Substitutions in an antibody Fv modelled against a LytTR-type domain protein

The target is an HTH LytTR-type domain-containing protein from Sphingobacterium.

Target sequence: MNTILISHLFVEEGKRLRRIAVQDIRYLKAAGDYTVIYLDKGEFVSSSGIGSIERKLDPSRFMRVHRSFIVNLEHIDACHRDIGRLYLIMKNGQQIGVGKRYMHQIKSLIL

Starting Fv, with heavy (H:) and light (L:) chains each numbered sequentially: VH: QVQLVQSGAEVKKPGASVKVSCKAFGYSLTSGSIHWVRQAPGQGLEWVGWIYPRQNIANYAQKFQGRVTMTRDTSISTAYMELSRLRSDDTAVYYCARLDYNLDALDIWGQGTMVTVSS VL: DIQMTQSPSSVSASVGDRVTIACRASESIIMALNWYQQRPGKAPQLLIYATSRLHSGVPSRFSGSGSGTDFTLTINSLQPEDFATYYCQQELDGRLTFGGGTKLEIK

Here is the predicted structure of the unmutated complex.
């Protein structure tokens, strides 16, 4: 059975569903019971928790890197490694810390 | 010039409600979130909650659940915080502030609105 | 909720002094810590974000450091305009919590 790659998702915006392109998502951040979806041109809030959203995202494009963060791998510019710490530098310059329980996922991408 | 301008001081009796306004100038209210923070006289800062004006979605600190409502009117670039069933320990300056999502910090603050609750 | 503890609650210092203010989180917030300055009668102003990054227009005598649970704001060569109250604030989980504040007074 062929895997279908989802290129677009919907977020609620009042009475309508706004379509967003998956490629435009930089990262997602937990905010209590909500999840904030950060794009290059702003942000949207989902009423779904970050764990629920993680299960809907393509794991070849998105990676959970912290209990509060899911990143789009295409939007990572660099990874900075220090003793006992790992953090991502996003293409827009933002820094996202990798949680200790999530370090193995990022380390598995290092050649 | 980016600004947040708040409504004037209010005096209320216990049990009443208050609605504070926060008007945005120089940027689109719908481009991000507005946070509300209060400060009792001589005390520190306390987070009340946030609203995302584009989607009209709000989230509140546990302490305020059931008493606070955050709304907005995007046609006049204004956010609101309403606090009900007021009591004397709600006396505080109430600030609105913009969270800049690139900084993840409150970079623009309103001037504050003093709300006094006294019998 | 993540609790933020500041120390000291107040400090007296002279112009030209070096002052260090501590902030501790009840759990790791990695680098998700901001500092605000509040002059008497004024709204808070952003000073430092992401632990150590100076906000636009903030003098270089201010610096921030730390990670995980322990953070520090340092003011080198204190100036008259630096006498204010300073707050740390975490933003890790979208529910902002502030430290109790440190009031910096002229000696």
């Amino acid at each position: 059975m062929n895997t279908i790659l989802i290129s677009h998702l919907f977020v609620e915006e009042g009475k309508r569903l706004r379509r967003i392109a998956v490629q435009d998502i930089r990262y997602l951040k937990a905010a209590g019971d909500y999840t904030v979806i950060y794009l290059d041109k702003g942000e949207f809030v989902s009423s779904s928790g970050i764990g629920s959203i993680e299960r809907k995202l393509d794991p070849s494009r998105f990676m959970r890197v912290h209990r509060s963060f899911i990143v789009n791998l295409e939007h990572i510019d660099a990874c900075h490694r220090d003793i006992g710490r790992l953090y991502l530098i996003m293409k827009n310059g933002q820094q996202i810390g990798v949680g200790k329980r999530y370090m193995h996922q990022i380390k598995s991408l290092i050649l | 010039q980016v600004q947040l301008v708040q409504s004037g001081a209010e005096v209320k009796k216990p049990g009443a409600s208050v609605k504070v306004s926060c008007k945005a100038f120089g940027y689109s209210l719908t481009s991000g979130s507005i946070h509300w923070v209060r400060q009792a006289p001589g005390q520190g800062l306390e987070w009340v909650g946030w609203i995302y004006p584009r989607q009209n979605i709000a989230n509140y600190a546990q302490k305020f659940q059931g008493r606070v409502t955050m709304t907005r009117d995007t046609s006049i670039s204004t956010a609101y915080m309403e606090l009900s069933r007021l009591r004397s320990d709600d006396t505080a300056v109430y600030y609105c502030a913009r969270l800049d999502y690139n900084l993840d910090a409150l970079d623009i603050w309103g001037q504050g609105t003093m709300v006094t609750v006294s019998s | 909720d993540i609790q933020m503890t500041q120390s000291p609650s107040s400090v007296s210092a002279s112009v030209g002094d070096r002052v260090t203010i501590a902030c501790r989180a009840s759990e790791s917030i990695i680098m998700a810590l901001n500092w605000y300055q509040q002059r008497p009668g004024k709204a808070p102003q952003l000073l430092i974000y992401a632990t150590s990054r100076l906000h636009s227009g903030v003098p270089s005598r201010f610096s921030g450091s730390g990670s995980g649970t322990d953070f520090t704001l340092t003011i080198n060569s204190l100036q008259p305009e630096d006498f204010a109250t300073y707050y740390c604030q975490q933003e890790l989980d979208g529910r902002l919590t502030f430290g109790g504040g440190t009031k910096l007074e002229i000696k």

All structures and binding effects described here, however plausible, are computed rather than measured.

The first step combines H:Ser31Tyr in CDR-H1 with H:Ala58Ser in CDR-H2 and is predicted to leave binding about the same. H:Ser31 only grazes target Gly42 and Glu43, and tyrosine finds no lasting partner, while either residue at H:58 just brushes target Tyr34. The starting Fv remains the working design.

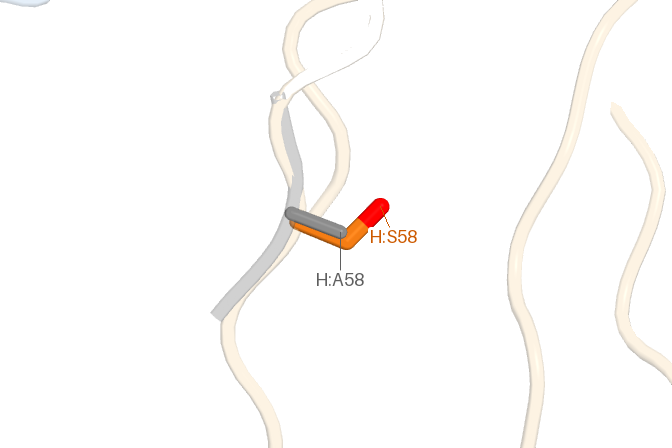
H:Ala58Ser, with the old side chain gray and the new one orange; target residues, blue in other close-ups, are too distant to be drawn. Dashes in these pictures mark polar contacts in a single prediction; the text counts only contacts that most of the models share.

L:Asp93Arg, in CDR-L3, is predicted to impair binding and is dropped. Both residues form a backbone hydrogen bond with target Gly32, but arginine brings a positive charge near target Arg67, so repulsion is the likely cost.

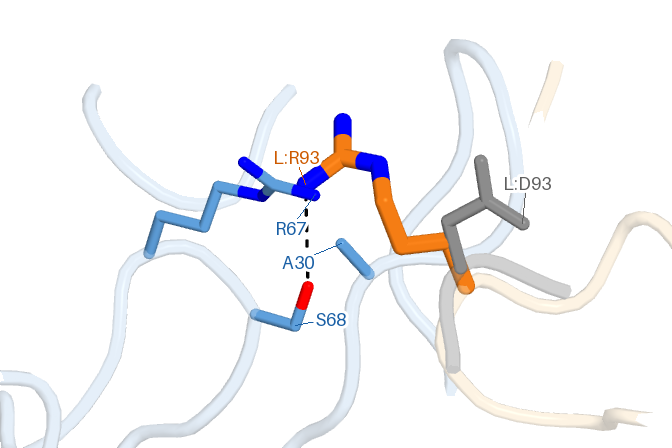
L:Asp93Arg beside target Ala30, Arg67 and Ser68.

Together, H:Tyr101Lys (CDR-H3), L:Arg53Asp (CDR-L2) and L:Gly94Phe (CDR-L3) give a far poorer predicted binder and are discarded. H:Tyr101 lies against target Tyr38, Gly42 and Glu43 and hydrogen-bonds to the Gly42 backbone, whereas the original light-chain residues are peripheral. Losing the ring may matter most, but the variant has no reliable modelled placement to confirm this.

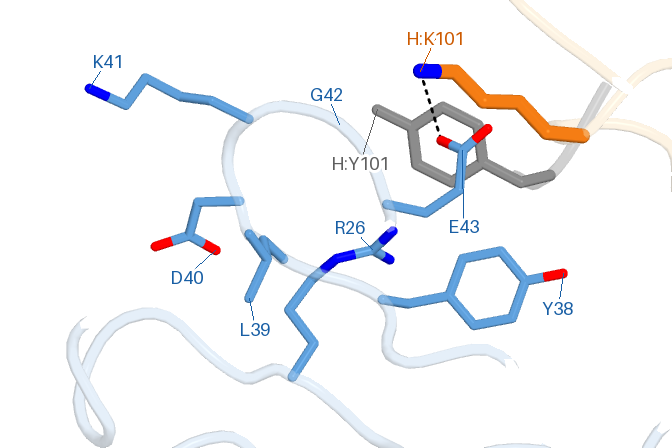
H:Tyr101Lys with target Arg26 and Tyr38 through Glu43.

The variant with H:Tyr52Arg (CDR-H2), L:Ile30Ala (CDR-L1) and L:Leu92Phe (CDR-L3) is predicted to bind far worse and is not kept. In the working design, H:Tyr52 covers target Val36, Glu43 and Val45, while L:Ile30 and L:Leu92 both meet target His66. Arginine seems ill suited to the valines, and alanine offers less packing surface, although the new contacts are uncertain.

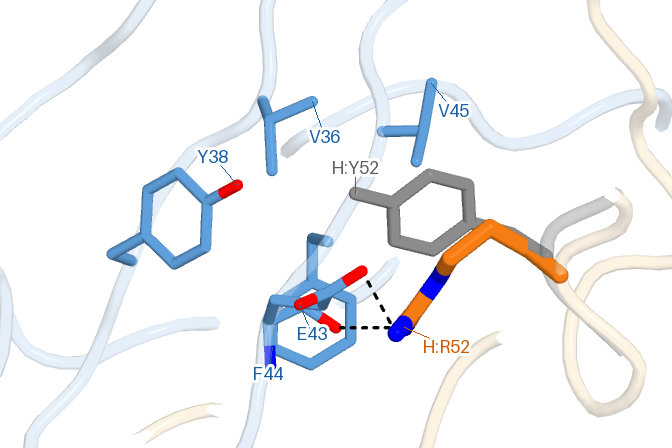
H:Tyr52Arg near target Val36, Glu43 and Val45.

Pairing L:Met31Asp in CDR-L1 with L:Leu92Gln is predicted to be very harmful, so the working design stands. L:Met31 skims target Arg85 and Gln95, and L:Leu92 rests on target His66 and Phe69. Both replacements are more polar, but without a dependable structure the contacts do not explain the loss.

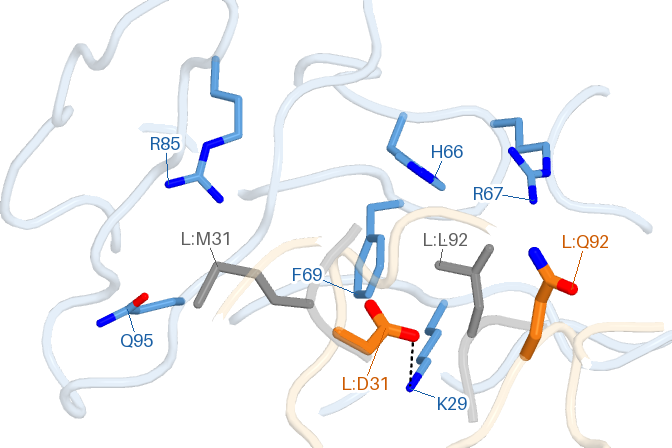
L:Leu92Gln and L:Met31Asp with target His66, Phe69, Arg85 and Gln95.

A step comprising H:Trp50Ile and H:Tyr52Val in CDR-H2 and H:Asp104Thr in CDR-H3 is far inferior by the score and is set aside. The original aromatic residues cover a target strand surface, H:Trp50 at Tyr34 and H:Tyr52 around Val36 and Val45, while H:Asp104 makes only glancing contact. Smaller branched side chains may fail to span this surface, though no convincing complex is obtained.

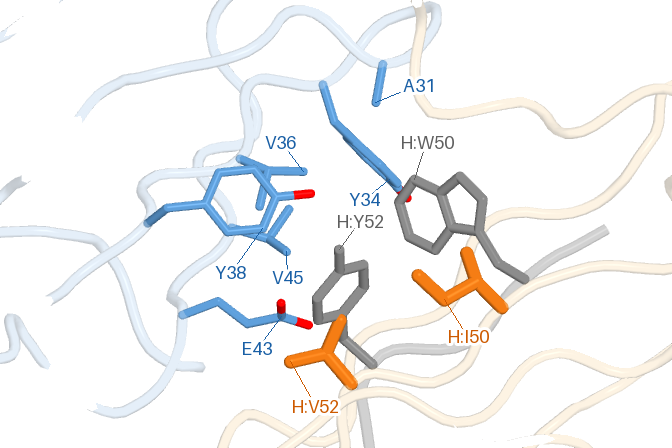
H:Tyr52Val and H:Trp50Ile facing target Tyr34, Val36 and Val45.

With H:Gln55Gly (CDR-H2), H:Tyr101Asn and L:Leu92Phe, the Fv is a much poorer predicted binder, and none is retained. H:Gln55 hydrogen-bonds to the backbone of target Glu12 and Val45 through a side chain that glycine lacks, and asparagine cannot reproduce the ring packing of H:Tyr101. Either loss could contribute, but the variant's position on the target is unresolved.

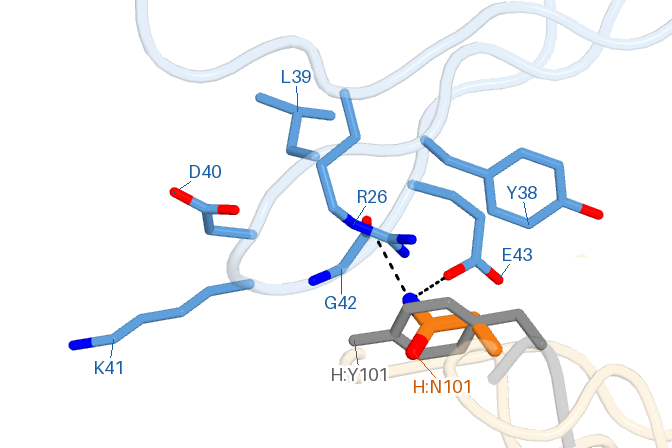
H:Tyr101Asn near target Tyr38, Gly42 and Glu43.

H:Arg54Ile (CDR-H2) with H:Tyr101Trp is predicted to impair binding severely and is rejected. H:Arg54 lies along target Glu13 and Phe44, close to the like charge of Arg18. Any relief from removing that charge appears outweighed, perhaps because tryptophan fits the tyrosine site poorly; the new geometry is too uncertain to tell.

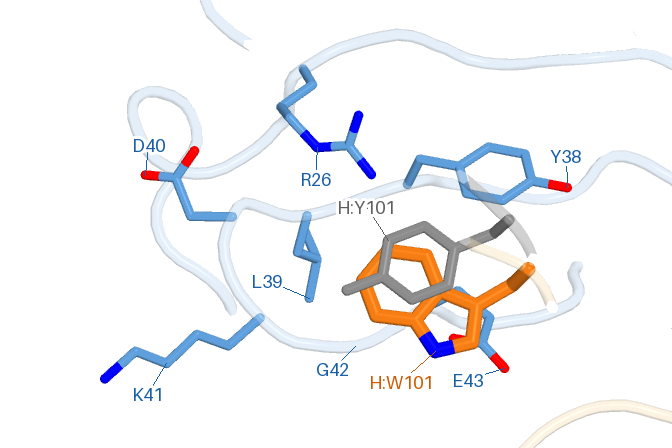
H:Tyr101Trp with target Arg26 and Tyr38 through Glu43.

H:Ser31Thr with L:Leu92His yields a better predicted binder, which becomes the working design. Threonine, like serine, grazes target Gly42 and Glu43. Histidine gives up leucine's packing against target His66 and Phe69 and only brushes Arg67. Meanwhile, L:Ile30 and L:Met31 settle onto target Phe69, and L:Ile30 gains a backbone hydrogen bond with target Gly97. This rearrangement may outweigh contacts lost by H:Trp50 and H:Tyr101, although neither substitution can be credited alone.

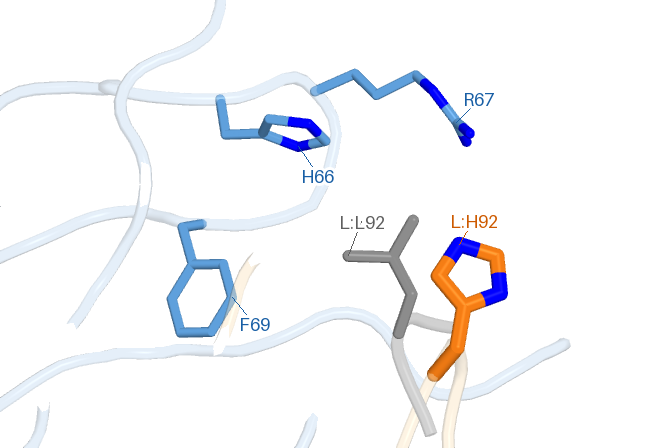
L:Leu92His beside target His66, Arg67 and Phe69.

H:Leu99Arg, in CDR-H3, is predicted to improve binding and is carried forward. Leucine scarcely reaches target Glu43, whereas the longer, positively charged arginine forms a salt bridge with it. Charge pairing is the likeliest explanation, though L:His92 also gains a hydrogen bond to target Arg67.

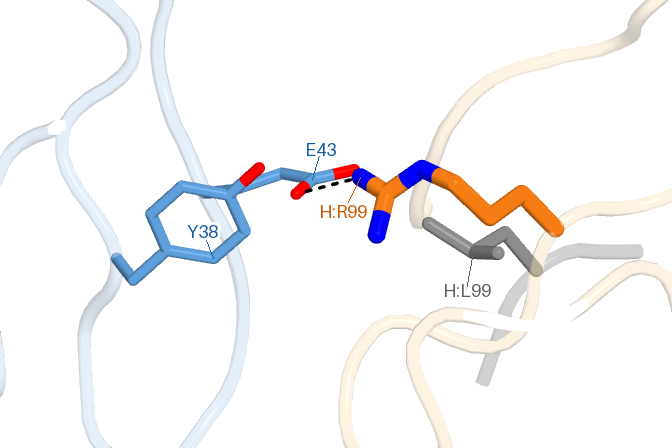
H:Leu99Arg with target Tyr38 and Glu43.

The next step, H:Arg99Asp with L:His92Leu, is far inferior by the score and is not adopted. Aspartate loses the salt bridge and carries the same charge as target Glu43, a plausible cause. Leucine returns to target His66 and Phe69, but amid other shifts L:Ile30 loses its packing against Phe69 and its backbone bond to Gly97, and H:Asn102 releases target Arg26.

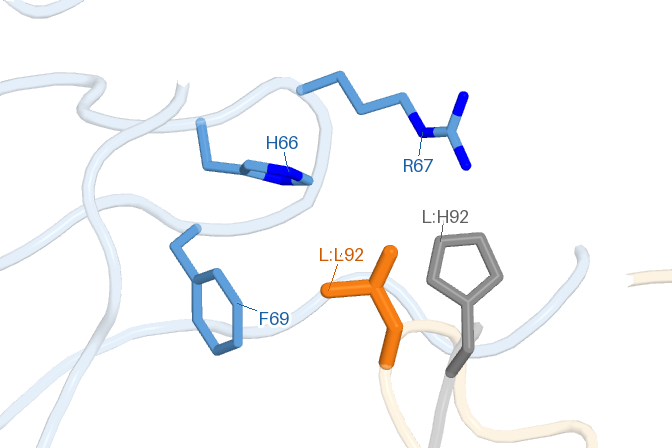
L:His92Leu near target His66, Arg67 and Phe69.

Combining H:Ser33Asp (CDR-H1), H:Tyr52His and L:Arg53Leu is predicted to be harmful, leaving the working design unchanged. Where serine made light contact, aspartate sets a negative charge beside target Glu43. Histidine preserves packing against target Glu43 and Val45 but lacks tyrosine's hydrogen bond to the glutamate, so both changes may weaken the same site. Leucine loses a marginal contact with target Gly93, and the bond from L:His92 to target Arg67 also disappears.

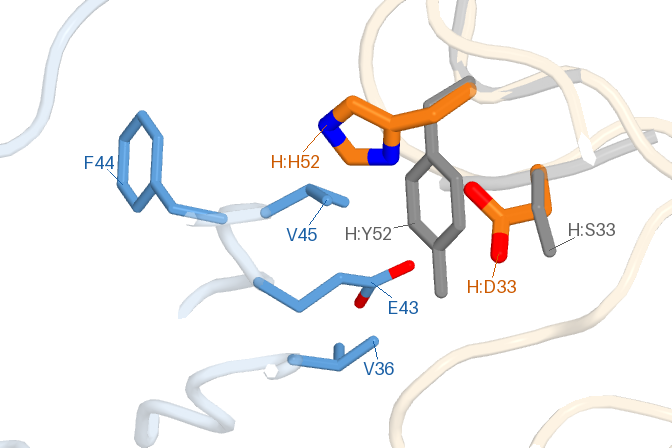
H:Tyr52His and H:Ser33Asp with target Val36, Glu43, Phe44 and Val45.

L:Met31Ile with L:Ala32Tyr, both in CDR-L1, is predicted to be roughly neutral and is not retained. Isoleucine surrenders methionine's packing against target Tyr27, Lys29, Phe69 and Gln94, while tyrosine makes a hydrogen bond to Lys29 that alanine lacked. Loss and gain may cancel.

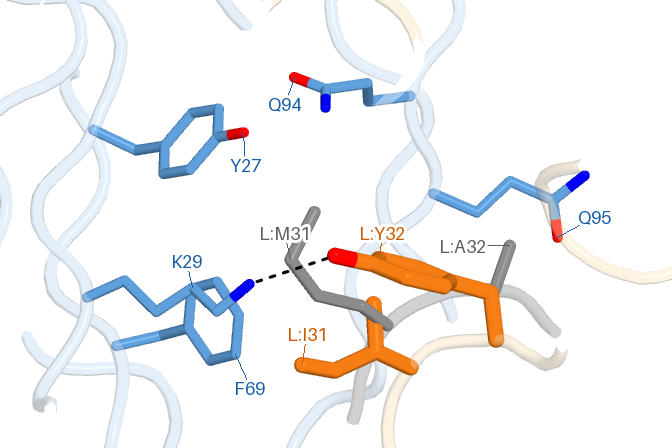
L:Met31Ile and L:Ala32Tyr among target Tyr27, Lys29, Phe69 and Gln94.

An Fv carrying H:Gln55Trp, H:Asp104Gln and L:Gly94Val is predicted to bind much worse and is discarded. In the working design, H:Gln55 bonds to the target backbone, H:Asp104 forms a salt bridge with target Lys29, and L:Gly94 skirts target Ala30 and Ala31. Lost polar pairing or added bulk could be responsible, but the variant cannot be placed reliably.

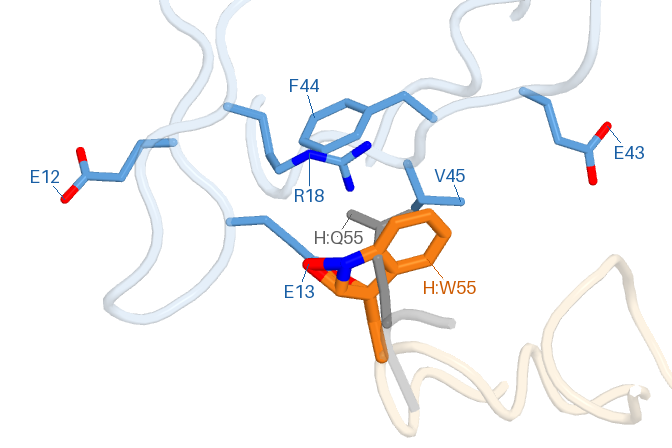
H:Gln55Trp beside target Glu12, Phe44 and Val45.

The combination of L:Met31Asn, L:Ala32Gln and L:His92Leu is superior by the score and becomes the working design. Glutamine adds a hydrogen bond to target Lys29, asparagine gives up methionine's packing, and leucine exchanges the bond to target Arg67 for loose contacts. Elsewhere, H:Trp50 and H:Asn59 close onto target Tyr34 and H:Arg54 forms a salt bridge with target Glu13, while L:Ile30, L:Glu91 and L:Asp93 lose polar contacts. Since tyrosine at L:32 also reached Lys29 in a neutral step, the benefit may lie in this broader resettling.

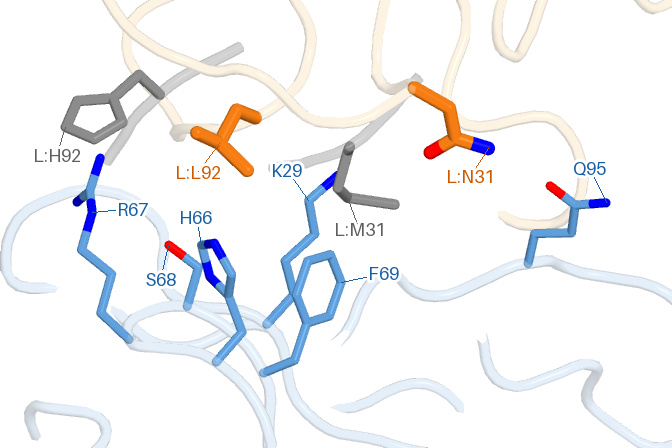
L:Met31Asn and L:His92Leu near target Lys29, Arg67, Phe69 and Gln95, with the old binder laid onto the new pose.

H:Arg54Leu, H:Arg99Leu and L:Ile30Leu together make a poorer predicted binder and are dropped. Leucine at L:30 keeps isoleucine's contacts with target His66, Phe69 and Gly97. The heavy-chain leucines forfeit the salt bridges to target Glu13 and Glu43, which more probably explains the decline and agrees with the earlier single substitution at H:99.

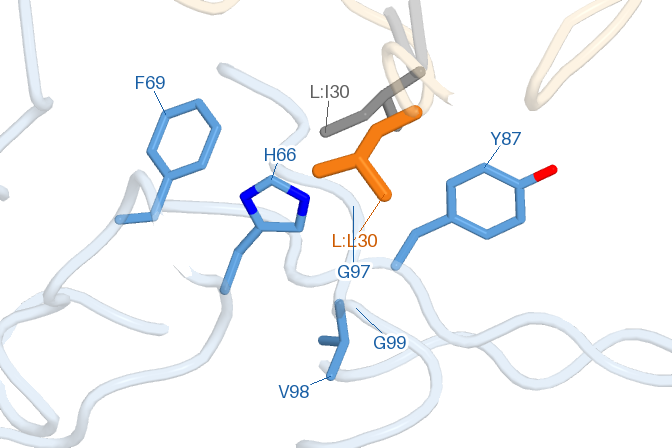
L:Ile30Leu against target His66, Phe69 and Gly97.

Introducing H:Ser33Arg, H:Ile57Phe (CDR-H2) and L:Glu27Arg (CDR-L1) is predicted to impair binding, and the working design stays. H:Arg33 replaces a backbone hydrogen bond to target Glu43 with a salt bridge and also bonds to target Tyr38. Phenylalanine keeps isoleucine's packing against target Tyr34 and Val45 and adds Ser47. At L:27, however, a salt bridge with target Arg67 becomes a meeting of like charges, which may outweigh those additions.

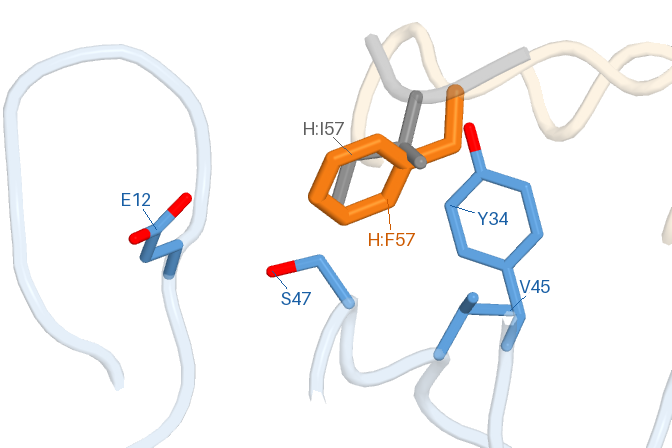
H:Ile57Phe with target Tyr34, Val45 and Ser47.

The best design overall carries H:Ser31Thr, H:Leu99Arg, L:Met31Asn and L:Ala32Gln, with L:92 back at its starting leucine. It is a far better predicted binder than the starting Fv, and its interface is modelled with moderate confidence.

Final sequence: VH: QVQLVQSGAEVKKPGASVKVSCKAFGYSLTTGSIHWVRQAPGQGLEWVGWIYPRQNIANYAQKFQGRVTMTRDTSISTAYMELSRLRSDDTAVYYCARRDYNLDALDIWGQGTMVTVSS VL: DIQMTQSPSSVSASVGDRVTIACRASESIINQLNWYQQRPGKAPQLLIYATSRLHSGVPSRFSGSGSGTDFTLTINSLQPEDFATYYCQQELDGRLTFGGGTKLEIK

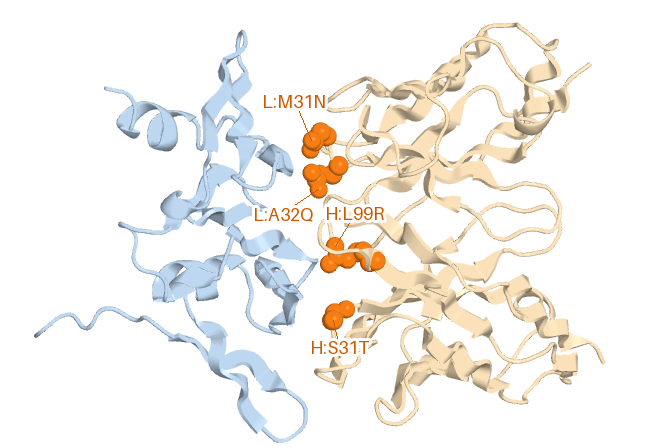
The whole final complex, with the target pale blue, the binder pale orange and side chains that differ from the start as orange spheres.

The predictions favor a binder that matches this target's charges site by site. The clearest preference, and the only gain isolated by a single substitution, is arginine at H:99 opposite target Glu43. Combined changes also support H:Arg54 near target Glu13, H:Asp104 near target Lys29 and L:Glu27 near target Arg67. Around these pairs, the favored interface places aromatic H:Trp50 and H:Tyr52 over target Tyr34 and Val45, H:Tyr101 along target Tyr38 and Gly42, and an aliphatic residue at L:30 against target His66 and Phe69. Amide side chains supply hydrogen bonds, from H:Gln55 to the target backbone, H:Asn102 to target Arg26 and L:Gln32 to target Lys29. At L:92, the choice between leucine and histidine appears to depend on the accompanying residues.

The predictions disfavor positive charge near target Arg67 and negative charge near target Glu43. They also argue for preserving H:Tyr52, H:Gln55 and H:Tyr101, since every variant replacing one of them is a poorer predicted binder, although none was changed alone.